# Tuning a nanobody against a PfkB carbohydrate kinase domain

Target, a carbohydrate kinase PfkB domain-containing protein: MIANEGEIRDISDIDEPEQAACWLLARGPEWVVVTLGARGALLVRADQAVHLPALPAVAADTSGAGDVF

Starting nanobody, numbered sequentially along the chain: QVQLQESGGGLVQAGGSLRLSCAASGSTTSMSSAGWYRQAPGKQRELVAHSASSGRTYYADSVKGRFTISRDNAKNTVYLQMNSLKPEDTAVYYCNAWFPRNPYIYDIYWGQGTQVTVSS

Co-folded model of the target and the binder:
Amino acid sequence: MIANEGEIRDISDIDEPEQAACWLLARGPEWVVVTLGARGALLVRADQAVHLPALPAVAADTSGAGDVF
Amino acid sequence: QVQLQESGGGLVQAGGSLRLSCAASGSTTSMSSAGWYRQAPGKQRELVAHSASSGRTYYADSVKGRFTISRDNAKNTVYLQMNSLKPEDTAVYYCNAWFPRNPYIYDIYWGQGTQVTVSS
Repeated sequence: MIANEGEIRDISDIDEPEQAACWLLARGPEWVVVTLGARGALLVRADQAVHLPALPAVAADTSGAGDVF
Repeated sequence: QVQLQESGGGLVQAGGSLRLSCAASGSTTSMSSAGWYRQAPGKQRELVAHSASSGRTYYADSVKGRFTISRDNAKNTVYLQMNSLKPEDTAVYYCNAWFPRNPYIYDIYWGQGTQVTVSS
């Protein structure tokens, strides 16, 4: 399951992506990826999360997600 | 090894109050994000409340105005004050917390759960 910050916030009504991802994991998927725009992505599983830094070429497109924190 | 220990559950009459605690032991770091979830028999686990590392809090609509999440970072403990309890609040309550291992990796822990039973 992959979503950006805005999408997971809209679905979960949870502003912090870490807890929104945990909420979504309880709904069925075994893993969730939250894209964070220029800040990369957060890959979340039941017992661990990894913050992946943005890839140089891919991170330039942040049109919808933005880092609101 | 980090362990989360819930306490404060029990049996309470409708309209009553309980305060849940979730204390972390075995960590050298403070929790970055913490939340309370609940699961009633035959239902999916649902988020009840969460406390972000920023200090923001969020509540499920069903508990808004009745429940309050707080935490004490010095004690690595998160609390859930539950007021005006209803029979539909009956569930096992679980705490969840994220602990940074390094700038890229967070360990996620769940407590074993504490039963809350609200009788009419």

Every structure and binding outcome here is a computational prediction, not a measurement.

## CDR2 and CDR3 against the target's helix and strands

Round 1: What happens with S to K at position 53 and W to K at position 98 of the nanobody?

Prediction: Binding is reduced, so the starting design remains the incumbent, the best so far. S53 has no stable contact, whereas W98 rests against target E18, C22, L42, V44 and A49. The variant cannot be placed reliably on the target. A charged lysine probably suits that largely hydrophobic patch poorly, though the two substitutions are not tested separately.

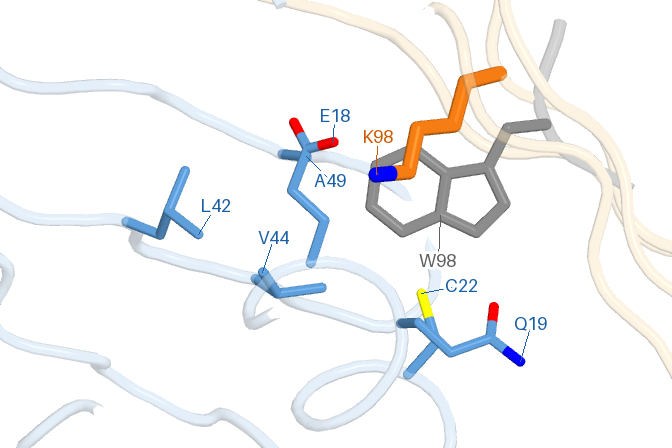
W to K at position 98, with the old side chain gray, the new one orange, and target residues including C22, L42, V44 and A49 blue. Here and below, any dashes link polar atoms that lie close in one sampled model; the text counts only contacts that most of the models share.

## The loop and helix around target Q19

Round 2: What does S to H at position 33, in CDR1, do?

Prediction: It greatly boosts binding and becomes the incumbent. S33 hydrogen-bonds to target Q19, while H33 lies against E18 instead. The framework rearranges too: binder Y37 trades its bonds to Q19 for contact with A26, binder L47 meets W23, and binder Q44 replaces R45 in bonding to target R27. The gain may reflect this broader resettling.

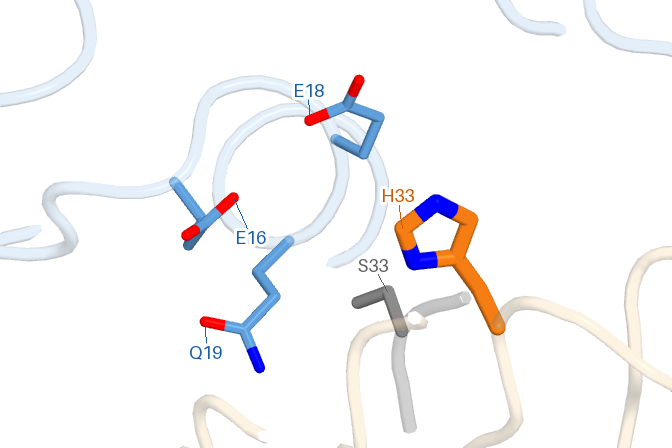
S to H at position 33, with target E16, E18 and Q19.

Round 3: How does Y to H at position 58, in CDR2, fare?

Prediction: Binding is diminished, and Y58 stays. The tyrosine touches target I14 and W23, but the smaller histidine reaches only I14. Binder H50 and A52 also lose contacts with target Q19, suggesting that this side of the interface loosens.

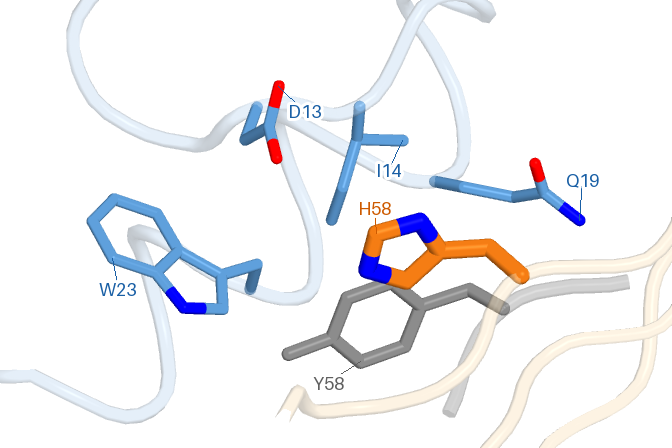
Y to H at position 58, with target I14, Q19 and W23.

## CDR3 along the target strand

Round 4: Does Y to F at position 106 make a difference?

Prediction: Binding is essentially unchanged, and the incumbent keeps Y106. Both residues sit against target A49 and form a backbone hydrogen bond with it. Phenylalanine is tyrosine without its hydroxyl, so that group appears dispensable here.

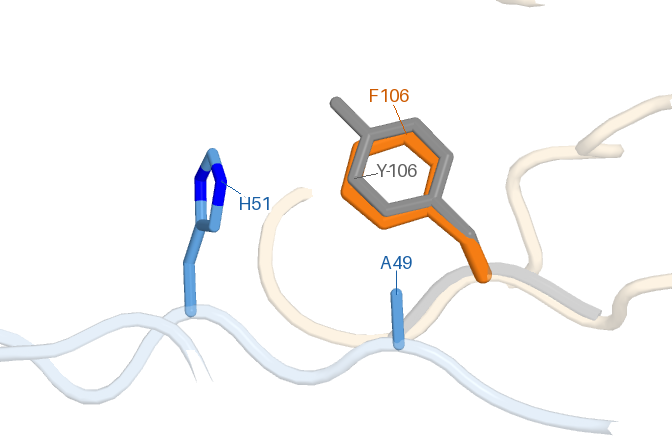
Y to F at position 106, with target A49 and H51.

## Target residues 13 to 19

Round 5: What comes of H to S at position 33 together with Y to Q at position 58?

Prediction: The pair boosts binding, and both substitutions carry forward. S33 keeps the contact with target E18 and adds hydrogen bonds to E16 and Q19. Q58 gives up the tyrosine's contact with W23, but bonds to the backbone of D13 and D15 while lying against I14 and D15. The framework contacts that shifted in round 2 revert.

Since this design differs from the start only at position 58, glutamine looks valuable. Its flexible amide can both donate and accept hydrogen bonds, a good match for exposed loop backbone.

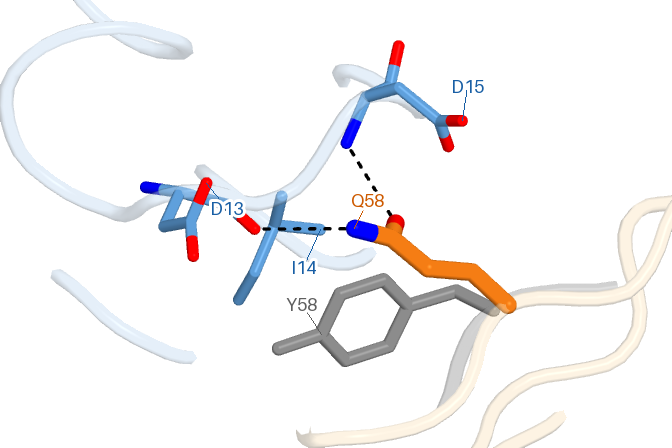
Y to Q at position 58, with the old binder overlaid on the new pose beside target D13, I14 and D15.

Round 6: What about T to L at position 29, S to R at position 30 and A to N at position 34?

Prediction: Binding holds about level, and none is kept. Positions 29 and 30 make no lasting contact before or after, and position 34 only grazes target Q19 either way. These CDR1 side chains seem peripheral.

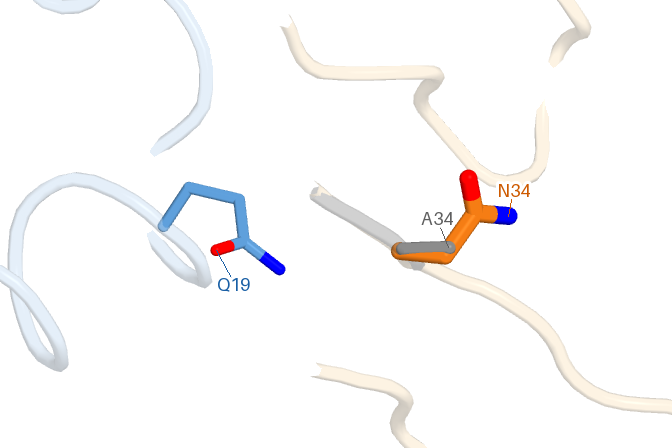
A to N at position 34, with target Q19.

Round 7: How does the binder respond to S to R at position 30, Q to H at position 58 and I to T at position 105?

Prediction: Binding drops sharply, leaving the incumbent in place. H58 retains the bond to target D13's backbone but loses glutamine's contacts with I14 and D15. Binder S33 also slips off target E18. Position 30 stays clear, and T105 touches target Q48 as isoleucine does. Position 58 is the likeliest cause, although it is not isolated.

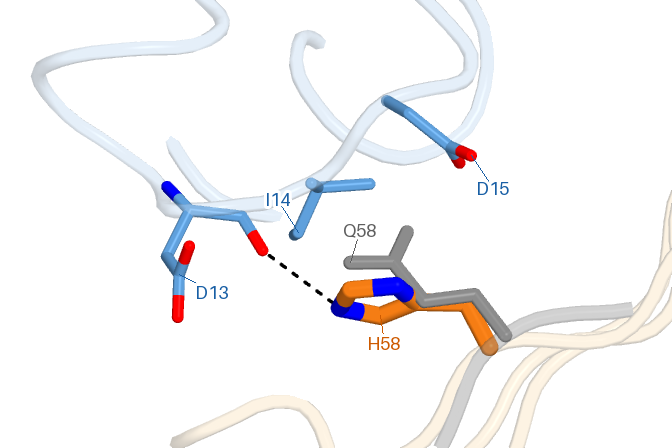
Q to H at position 58, with target D13, I14 and D15.

## The strand at target A49 and H51

Round 8: What follows from Y to D at position 106?

Prediction: This greatly diminishes binding, so Y106 stays. Aspartate keeps the backbone bond to target A49 and even adds a hydrogen bond to H51. Elsewhere, binder R56 gains a salt bridge to E16, but binder S33 loses E16 and E18, and H50 loses a bond to D15. With phenylalanine tolerated, the site seems to prefer an aromatic ring to a small charged group, which is costly to strip of water.

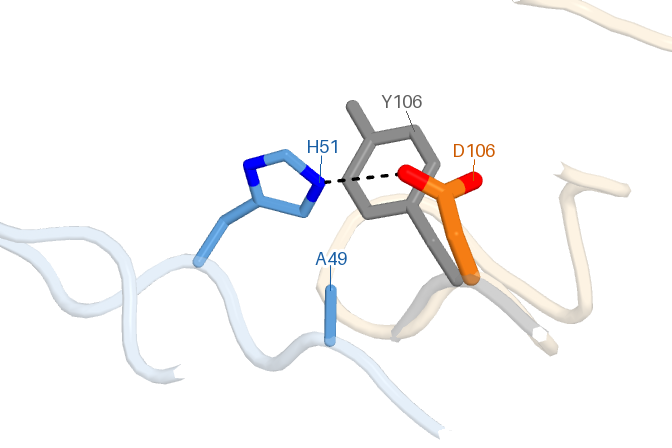
Y to D at position 106, with target A49 and H51.

## CDR1 at the helix, and the neighbouring loops

Round 9: Where do S to N at position 33, P to L at position 103 and I to V at position 105 lead?

Prediction: Binding is reduced, and the trio is dropped. N33 keeps target E18 and Q19 but lacks serine's bond to E16. Binder H50 loses bonds to D15 and E16, although R56 gains a salt bridge to E16. L103 loses proline's faint touch on target H51, while V105 still meets Q48. The thinner hydrogen bonding around E16 may matter, but no single substitution can be blamed.

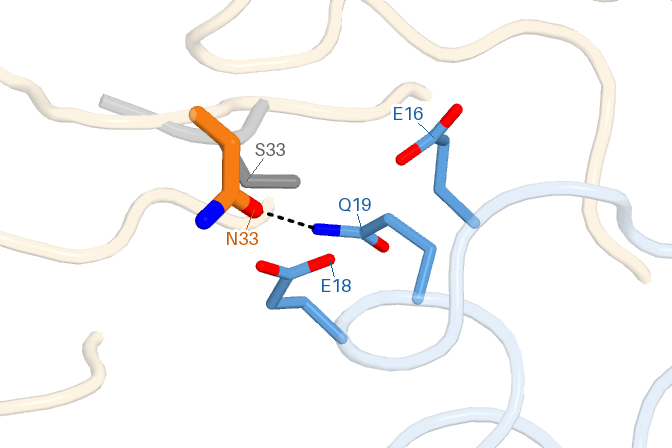
S to N at position 33, with target E16, E18 and Q19.

Round 10: What do T to L at position 29 and A to N at position 34 do as a pair?

Prediction: They diminish binding, and the incumbent stands. Position 29 remains out of contact and position 34 still just brushes target Q19, while binder H50 loses its bond to E16. The same pair is neutral alongside R30 in round 6, a difference the contacts do not readily explain.

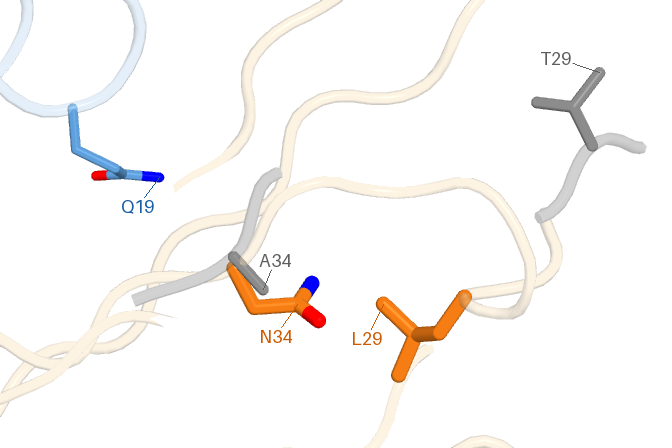
A to N at position 34 and T to L at position 29, with target Q19.

Round 11: What is the effect of S to T at position 33, A to N at position 34 and S to D at position 54?

Prediction: Binding is improved, and all three enter the incumbent. T33 preserves serine's hydrogen bonds to target E16 and Q19 and its contact with E18. Position 34 stays marginal, and position 54 has no persistent partner as either residue. Threonine's extra methyl might steady the hydroxyl, but the contacts reveal no clear source of the gain. Binder H50 again loses its bond to E16, so that bond seems inessential.

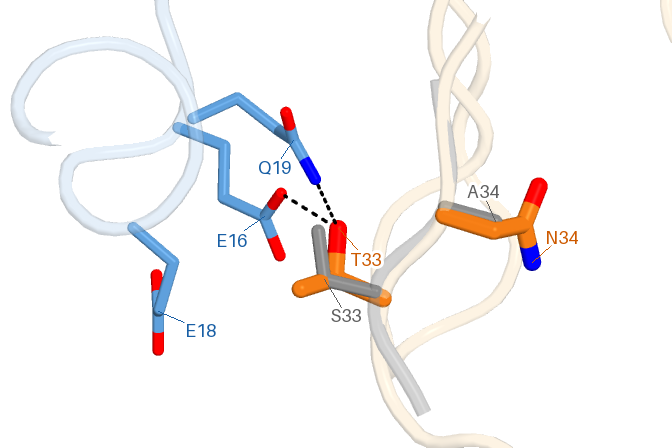
S to T at position 33 and A to N at position 34, with target E16, E18 and Q19.

## Both ends of the interface

Round 12: How do Q to M at position 58, R to P at position 101 and Y to F at position 104 fare together?

Prediction: The combination diminishes binding and is set aside. M58 retains only contact with target D15, having no amide to bond to the loop backbone. P101 loses arginine's slight touch on target Q48. F104 keeps tyrosine's backbone bond to H51 and contact with P53. New contacts from binder Y106 to A49 and D107 to Q48 apparently fail to offset the losses.

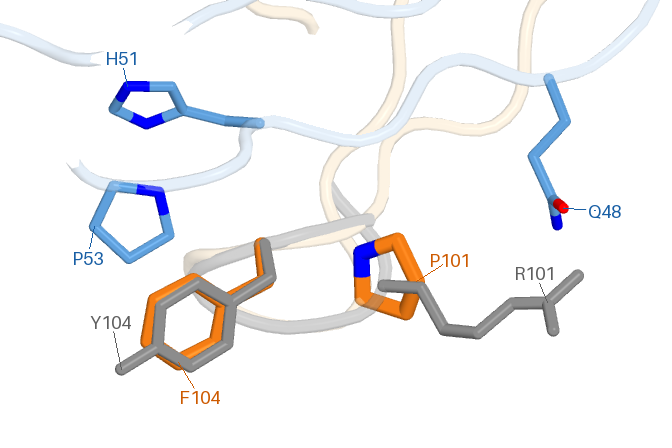
Y to F at position 104 and R to P at position 101, with target Q48, H51 and P53.

## The helix and its acidic approach

Round 13: Does N to R at position 34 alter anything?

Prediction: Binding stays much the same, and N34 is retained. Arginine is longer and positively charged, yet like asparagine it only skims target Q19. Neither appears to find a useful partner.

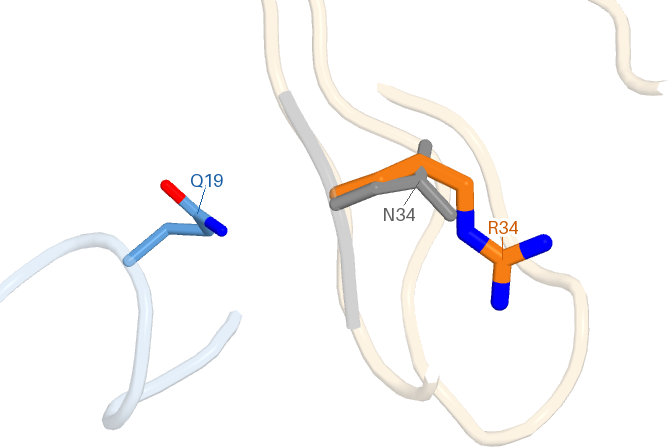
N to R at position 34, with target Q19.

Round 14: What happens with T to I at position 33 and R to I at position 56?

Prediction: Binding is greatly reduced, so neither is adopted. I33 lies against target E18 and Q19 but cannot make threonine's hydrogen bonds. I56 forfeits arginine's salt bridge to D15. Binder S53 also loses its backbone bond to E16, and Q44 its contact with R27. Two hydrocarbon side chains plausibly suit this acidic surface poorly, though their shares of the loss are unknown.

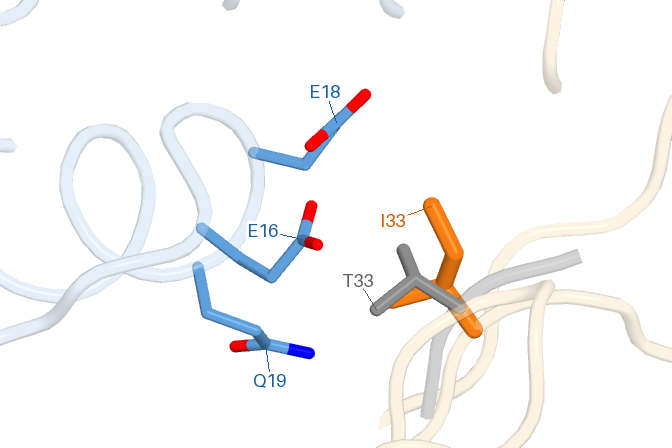
T to I at position 33, with target E16, E18 and Q19.

## Position 58 and the target loop

Round 15: What does Q to Y at position 58, restoring the starting residue, do?

Prediction: It diminishes binding, and Q58 stays. Tyrosine touches target D15 but loses I14 and both bonds to the loop backbone, even as binder H50 regains its bond to E16. This lone substitution supports the idea that glutamine's amide fits the loop better than a bulky ring.

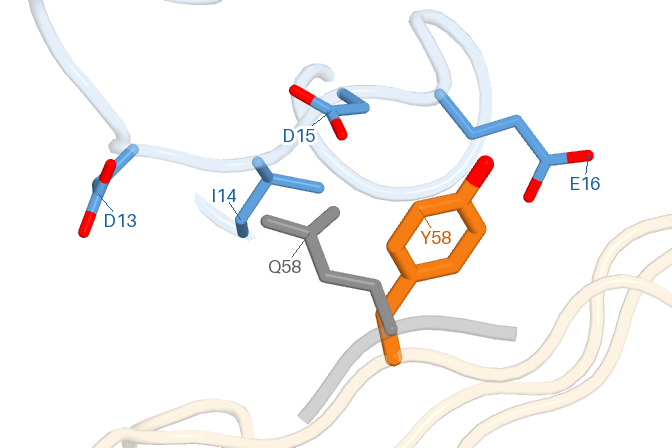
Q to Y at position 58, with target D13, I14, D15 and E16.

Round 16: And N to A at position 34 with Q to H at position 58?

Prediction: Binding falls steeply, and the incumbent holds. A34 grazes target Q19 as asparagine does. H58 keeps D13 and I14 but loses both interactions with D15. Binder H50 gains a bond to E16 while S53 loses one. As in round 7, the rigid histidine seems unable to span both backbone sites, though position 34 may contribute.

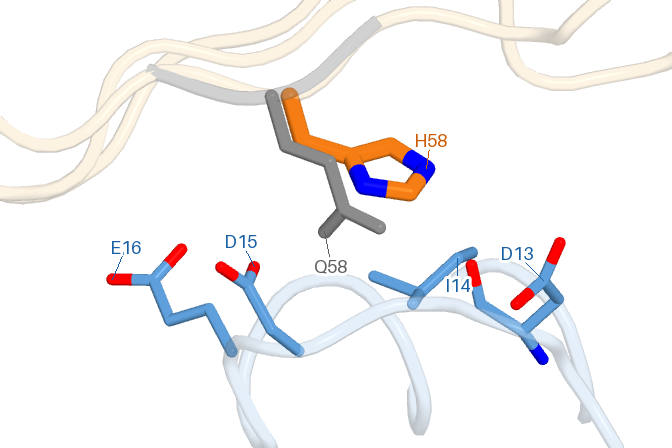
Q to H at position 58, with target D13, I14, D15 and E16.

Round 17: What results from Q to A at position 58, N to D at position 96 and I to L at position 105?

Prediction: Binding is much reduced, and all three are discarded. A58 loses all of glutamine's contacts. D96 gives up asparagine's hydrogen bond to target Q19 and merely brushes C22, while L105 still meets Q48. Binder Y37 loses its bond to Q19's backbone and T33 loses E18, although W110 gains a bond to A46's backbone. Weakening two polar anchors at once probably explains the drop.

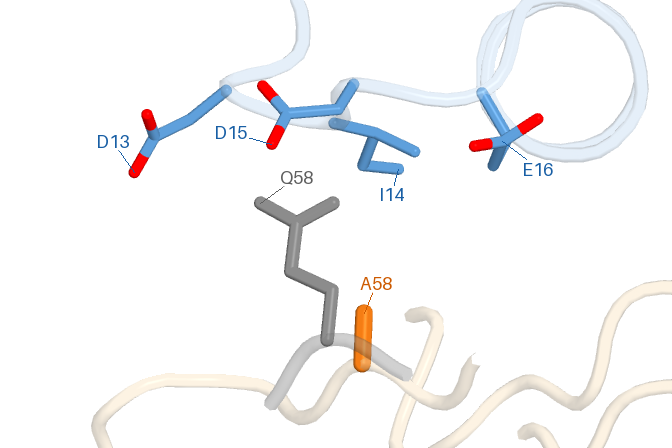
Q to A at position 58, with target D13, I14, D15 and E16.

## CDR3 at target D47 and Q48

Round 18: How does I to R at position 108 fare?

Prediction: It severely diminishes binding, so I108 stays. Isoleucine nestles against target D47 and Q48 and pairs its backbone with D47. With arginine, no dependable bound arrangement emerges, so its contacts are unknown. Despite the nearby acidic residue, a compact hydrophobic side chain seems the better fit.

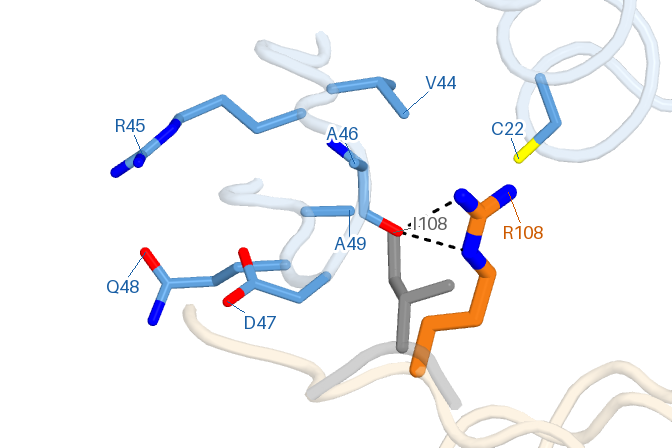
I to R at position 108, with target C22, V44, D47 and Q48.

## What this target wants

The best design comes from round 11 and differs from the start by T33, N34, D54 and Q58. Its interface is modelled with confidence, and its predicted binding is greatly improved.

Final sequence: QVQLQESGGGLVQAGGSLRLSCAASGSTTSMSTNGWYRQAPGKQRELVAHSASDGRTQYADSVKGRFTISRDNAKNTVYLQMNSLKPEDTAVYYCNAWFPRNPYIYDIYWGQGTQVTVSS

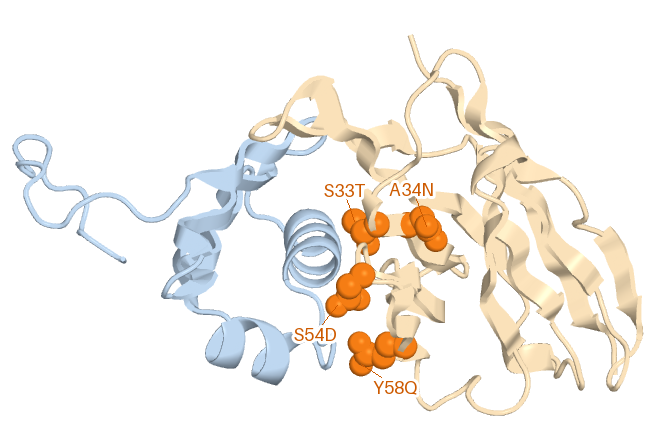
The final complex, with the target pale blue, the binder pale orange and side chains that differ from the start as orange spheres.

Along target residues 13 to 19, the predictions favor well-placed polar groups: Q58 for the loop backbone, R56 for D15, and Y37 and N96 for Q19. Alongside Q58, they favor a small hydroxyl-bearing residue at position 33, though histidine does well with Y58.

In CDR3, they favor W98 on the hydrophobic patch and backbone pairing from binder positions 104, 106 and 108 to target H51, A49 and D47. Position 106 suits an aromatic ring, and position 108 suits isoleucine. Positions 29, 30, 34 and 54 make little or no direct contact.

The predictions argue against replacing Q58 or stripping polar groups from positions 33 and 56 together. They also disfavor aspartate at 106, arginine at 108 and, less certainly, lysine at 98, even where a nearby target residue looks like an inviting partner.